User: How can a helical minibinder cover a site that mixes exposed hydrophobic strands with arginines and histidines? The target is a toxin from Propionibacteriaceae, possibly just one domain of it.

Target sequence: MSVTFTHSAGRHGVSEQDAIWAIEHALLAKPSFQRSRLPDMPDPSLFVGPDTSGRIIEVMAVRTDDDLIIFHAMRARPQFVDQIRTPRKGAHR

Starting binder: SMKEKAKEYMEAIKTGNIPEIKRLADEFNQLVMQTKAGAIMEFLEAAKSMSGGERRRAKRELEEYLDEMSELFDQVQAAAEKFKAERRAAQ

Co-folded model of the target and the binder:
Amino acid sequence: MSVTFTHSAGRHGVSEQDAIWAIEHALLAKPSFQRSRLPDMPDPSLFVGPDTSGRIIEVMAVRTDDDLIIFHAMRARPQFVDQIRTPRKGAHR
Amino acid sequence: SMKEKAKEYMEAIKTGNIPEIKRLADEFNQLVMQTKAGAIMEFLEAAKSMSGGERRRAKRELEEYLDEMSELFDQVQAAAEKFKAERRAAQ
Repeated sequence: MSVTFTHSAGRHGVSEQDAIWAIEHALLAKPSFQRSRLPDMPDPSLFVGPDTSGRIIEVMAVRTDDDLIIFHAMRARPQFVDQIRTPRKGAHR
Repeated sequence: SMKEKAKEYMEAIKTGNIPEIKRLADEFNQLVMQTKAGAIMEFLEAAKSMSGGERRRAKRELEEYLDEMSELFDQVQAAAEKFKAERRAAQ
């Protein structure tokens, strides 16, 4: 599997190294995030986790059989951070 | 289109309708991410049959498109933050 980091993914100052780190250490990972609002449109994968400095970032990518294309990375928006900091009771399964 | 949805969002900001502003921002951001993912998938499929020159050109066009979409995302986020900051200052 190859990993590609688009030019636009760097807009918010997250490096490719930090984005990969967050994927590898994700605290929240959704392989198909946000069911498509448009018919036949793919859902991106979402990963939320620390960068190499421990800051919580969000990363979105397109996954194929051979590739992971990172196209979005930034400091995690509050709605994702909240899901990490207050997990549901009984979610031990 | 993305640009039409962004205009709708900016107009909602002018009215100060906070629930509508949040709803439109969430809708716009979700649409942007799905659109970027779709454009990437279309490029990957089309690139399978391209020469090296065609692929490089198509990749540059994809990156320009992704940059445009990312700029619209940033504009929507910035408008929402500016609006929230202005309302806090007025309290």

Model: It has to bury nonpolar surface while leaving the polar groups with partners or access to water. All structures and outcomes here are computed predictions, untested by experiment.

User: What does E63G+Q77P do?

Model: This candidate ranks worse, so the start remains the running best. In helix 3, binder Glu63 rests against target Thr6 and His7 and hydrogen-bonds to the His7 backbone. Glycine loses all of that. Proline removes binder Gln77's marginal contact with target Arg77 and may distort the helix, so either substitution could be responsible.

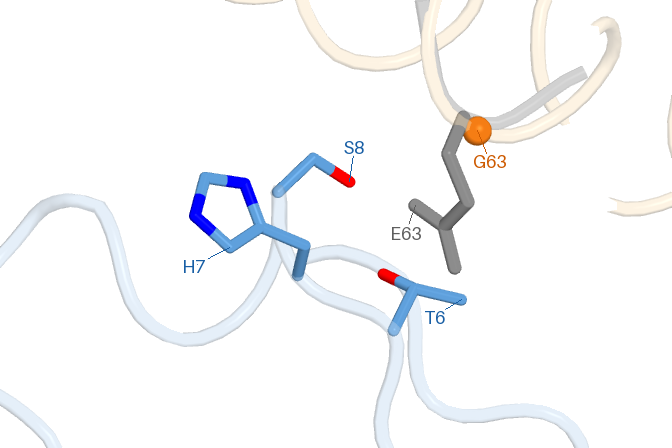
E63G beside target Thr6, His7 and Ser8, with the old side chain gray, the new residue orange and the target blue. Here and below, any dashes link polar atoms that lie close in one sampled model; the discussion ignores those that don't recur across predictions.

User: And Q34W?

Model: It is predicted to be tolerated, without gain, and is not kept. Binder Gln34, in helix 2, touches target Ser36 and hydrogen-bonds to target Asp43. Tryptophan instead bonds to the target's Gln34 and lies against its Pro44, while binder Gln30 and Ser70 lose some packing. The exchange appears roughly even.

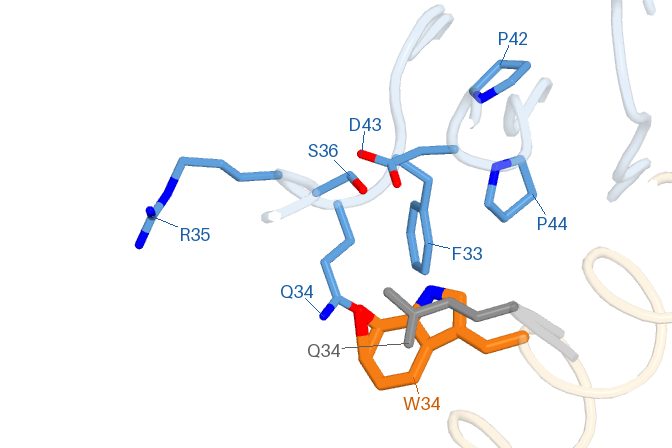
Q34W with target Phe33 through Ser36 and Pro42 through Pro44.

User: What about N29D?

Model: Predicted affinity rises, making this the running best. Binder Asn29 in helix 2 only grazes target Arg77, whereas the similarly sized, negatively charged aspartate forms a salt bridge with it. Binder Met33 also reaches target Phe33. These gains seem to outweigh the hydrogen bonds lost by binder Gln34 and Lys36.

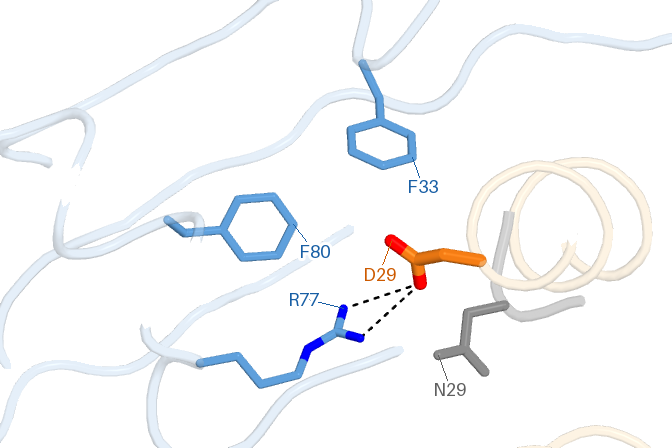
N29D with target Phe33, Arg77 and Phe80.

User: How does D26P+A39S fare on that background?

Model: The pair ranks better and joins N29D in the running best. Neither helix 2 position holds a lasting target contact before or after, and binder Phe73 loses contact with target Met74. The contacts do not explain the gain, and neither substitution can be credited alone.

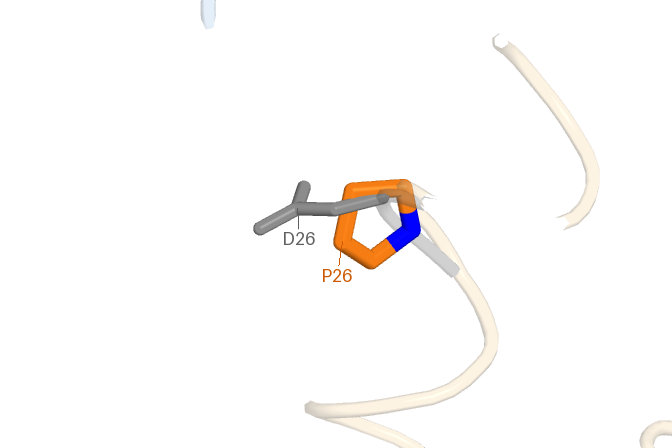
D26P, with no target residue near enough to draw.

User: What happens with E63Y?

Model: The ranking hardly moves, so binder Glu63 stays. Tyrosine still lies against target Thr6 and His7 but gives up the backbone hydrogen bond, suggesting that this bond is dispensable or that the ring compensates.

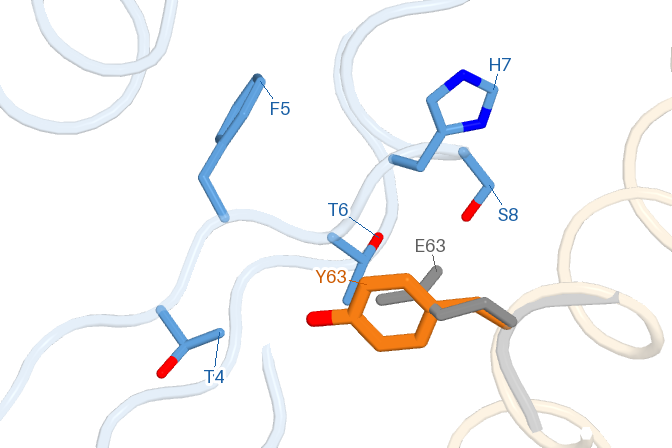
E63Y alongside target Thr4 through Ser8.

User: And Y65R?

Model: Predicted affinity is about unchanged, and it is not adopted. Neither tyrosine nor arginine steadily engages the target from this helix 3 position, which may explain the indifference.

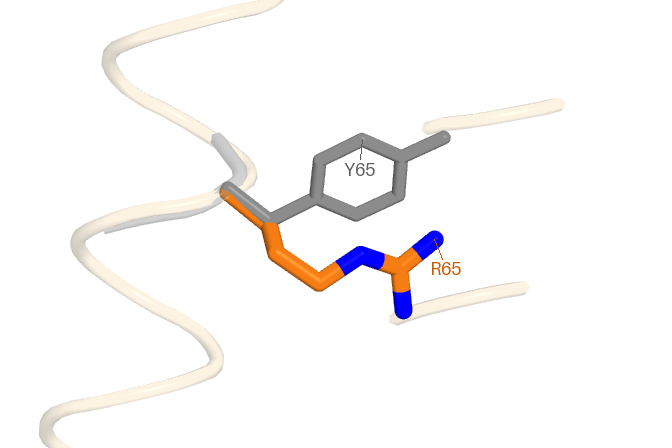
Y65R, with no target residue within drawing range.

User: What about A6G+Y65R?

Model: Together they are predicted to be tolerated, leaving the running best in place. Binder position 6, in helix 1, has no steady target contact with either residue, just like position 65. Binder Gln34 regains its hydrogen bond to target Asp43, with no evident net benefit.

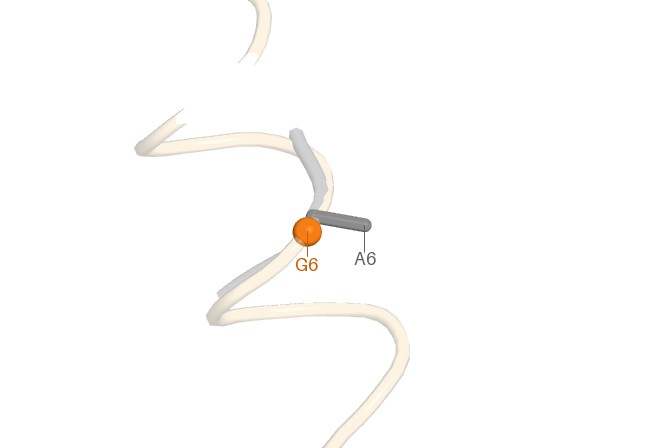
A6G, with no target residue close enough to show.

User: What does D29A do?

Model: It is predicted to destabilize the complex greatly, so binder Asp29 stays. Alanine cannot form the salt bridge and merely brushes target Arg77, while binder Phe73 comes away from target His72. Together with the asparagine comparison, this points to the value of a negative charge here.

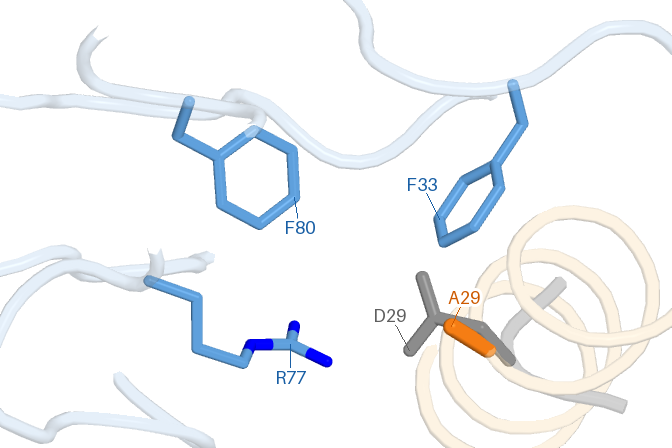
D29A with target Phe33, Arg77 and Phe80.

User: How about E27K?

Model: Predicted affinity falls, and the candidate is dropped. Neither side chain at this helix 2 position keeps a target contact, so direct contacts give no explanation. Target Arg37 is nearby, however, and might repel the new positive charge.

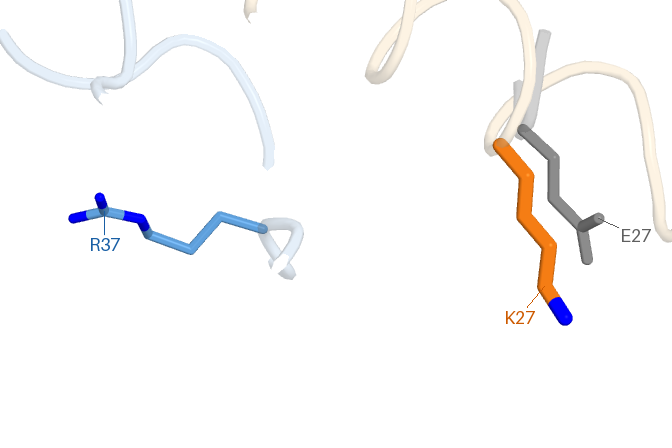
E27K near target Arg37.

User: And Q30R?

Model: It ranks level with the running best and is not kept. Binder Gln30, in helix 2, currently leans on target Phe33. Arginine trades that for a salt bridge with target Asp43, which also regains its hydrogen bond from binder Gln34. A new charge pair evidently need not bring a net gain.

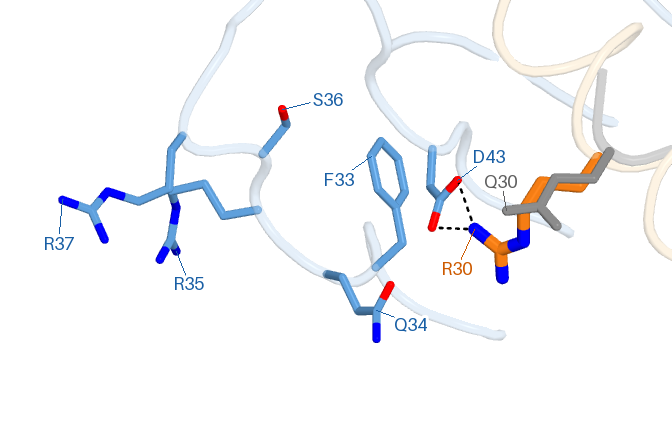
Q30R with target Phe33 through Arg37, and Asp43.

User: What does E63R change?

Model: The charge reversal is predicted to be tolerated, though it is not carried forward. Arginine keeps contact with target His7 but loses the backbone hydrogen bond and target Thr6. As with tyrosine, the binder seems not to need an acid here.

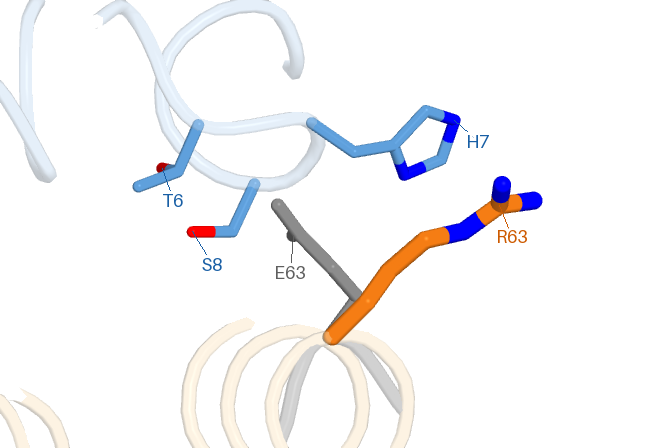
E63R beside target Thr6, His7 and Ser8.

User: How does E27Y+D29S fare?

Model: This pair is predicted to be damaging and is set aside. Binder Tyr27 just grazes target Arg37, where glutamate has no steady contact, and binder Ser29 replaces the salt bridge to target Arg77 with a hydrogen bond. Losing that charge pair is a plausible cause, although tyrosine's share cannot be separated.

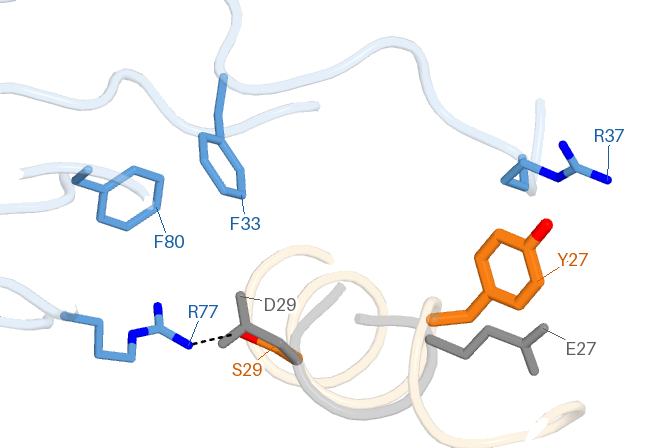
E27Y+D29S with target Phe33, Arg37, Arg77 and Phe80.

User: What about S70T?

Model: Predicted affinity holds steady, so binder Ser70 remains. Both small hydroxyl residues sit against target Arg11 from helix 3. With threonine, binder Glu71 gains a salt bridge to that arginine and binder Phe73 recovers target Met74, but binder Gln34 loses target Met41. The changes may offset each other.

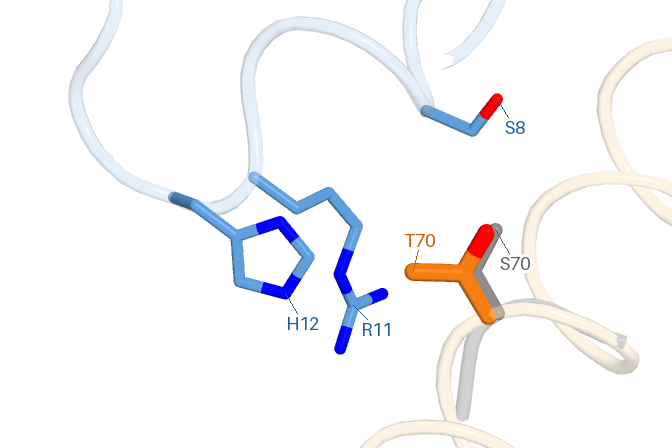
S70T with target Ser8, Arg11 and His12.

User: And Q30P?

Model: It ranks far worse and is discarded. Binder Gln30 contacts target Phe33, but with proline the complex cannot be modelled reliably, so no new contacts can be read. Proline lacks the amide hydrogen used in helical bonding and may disrupt helix 2 right beside binder Asp29.

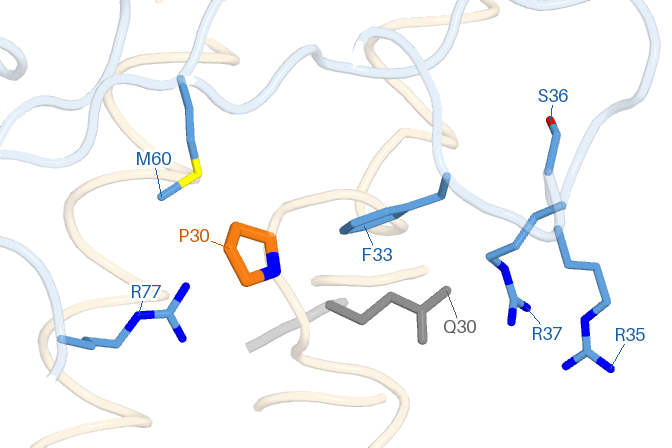
Q30P with target residues including Phe33, Arg37, Met60 and Arg77.

User: What happens with E27Q?

Model: It is predicted to be neutral, and the running best stands. Binder Gln27 makes a glancing contact with target Arg37 that glutamate lacks. Since removing the negative charge costs little, lysine's penalty may come from adding a positive one.

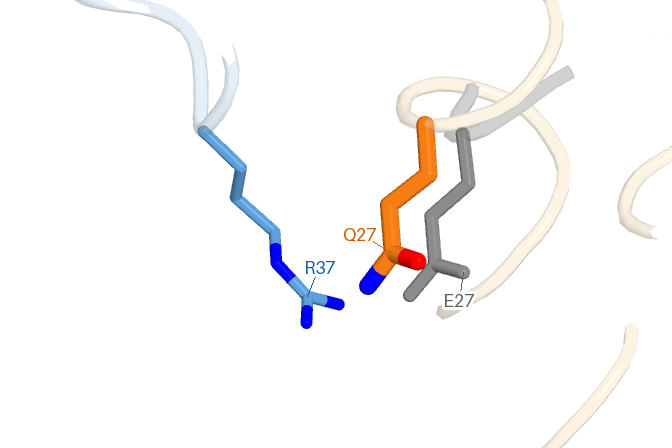
E27Q near target Arg37.

User: How about I40K+L44K?

Model: Predicted affinity falls sharply, and neither substitution is kept. In helix 2, binder Ile40 nestles among target Val62, Ile69 and Phe71, while binder Leu44 lightly touches target Thr64 and Ile69. Binder Lys40 instead meets target Thr6 and Ile69, and binder Lys44 forms a salt bridge with target Asp67. The binder shifts, its Leu66 leaving target Thr6 and its own Asp67 losing a hydrogen bond to target His7. Placing charge on a hydrophobic patch is the likely problem, though neither lysine is assessed alone.

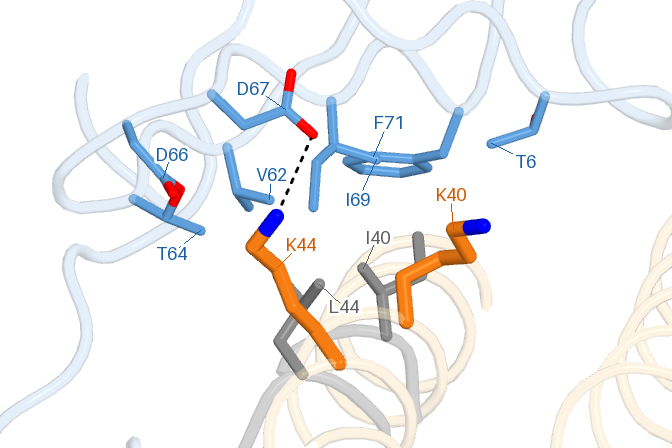
I40K+L44K with target residues including Thr6, Val62, Asp67, Ile69 and Phe71.

User: And Q30S?

Model: It ranks about the same, so binder Gln30 stays. Serine exchanges target Phe33 for contacts with target Gln34 and Arg37, hydrogen-bonding to the former, while binder Gln34 loses target Met41. Position 30 seems to accept polar residues of quite different sizes, each finding a partner on the neighboring target loops.

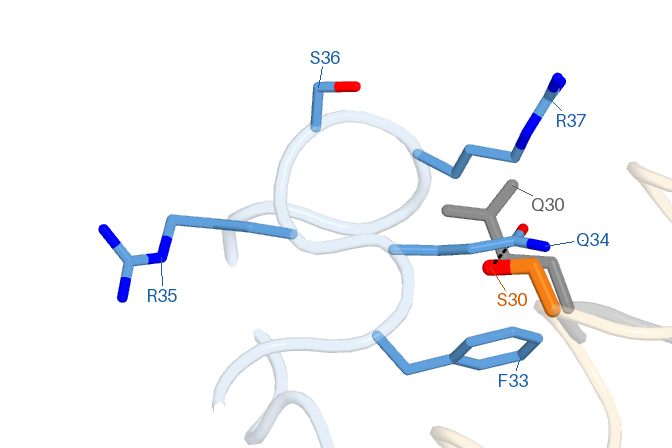
Q30S with target Phe33 through Arg37.

User: Which design comes out best overall?

Model: The one carrying D26P+N29D+A39S, which ranks far better than the start and has a confidently predicted interface.

Its sequence: SMKEKAKEYMEAIKTGNIPEIKRLAPEFDQLVMQTKAGSIMEFLEAAKSMSGGERRRAKRELEEYLDEMSELFDQVQAAAEKFKAERRAAQ

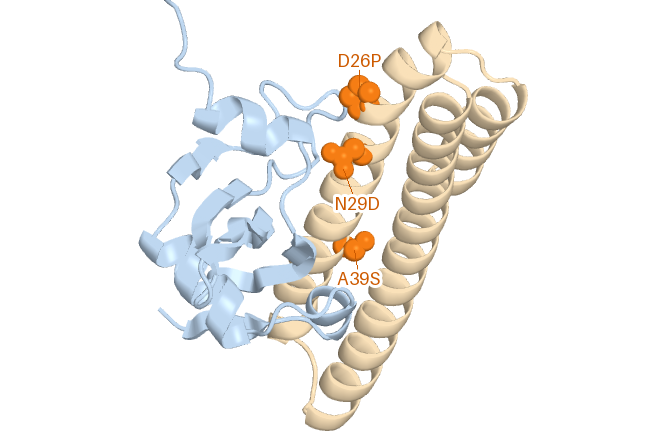
The whole final complex, with the target pale blue, the binder pale orange and the D26P+N29D+A39S side chains as orange spheres.

User: So what does this target want from a binder?

Model: The predictions most clearly favor aspartate at binder position 29, paired with target Arg77. They also favor a nonpolar face on helix 2, where binder Met33, Ala37, Ile40 and Met41 cover the patch around target Met60, Val62, Ile69 and Phe71. On helix 3, binder Leu66 and Phe73 meet target Thr6 and His72, binder Asp67 bonds to target His7, and binder Asp74 pairs with target Arg11 and His12. Most of those roles rest on modelled contacts alone. Binder Pro26 and Ser39 are favored as a pair, for unclear reasons.

Binder positions 30, 34, 63, 65 and 70 allow some variation without gain. The predictions argue against removing the binder's charge at 29, lysine at 27, proline at 30, lysines at 40 and 44 together, and glycine at 63 combined with proline at 77.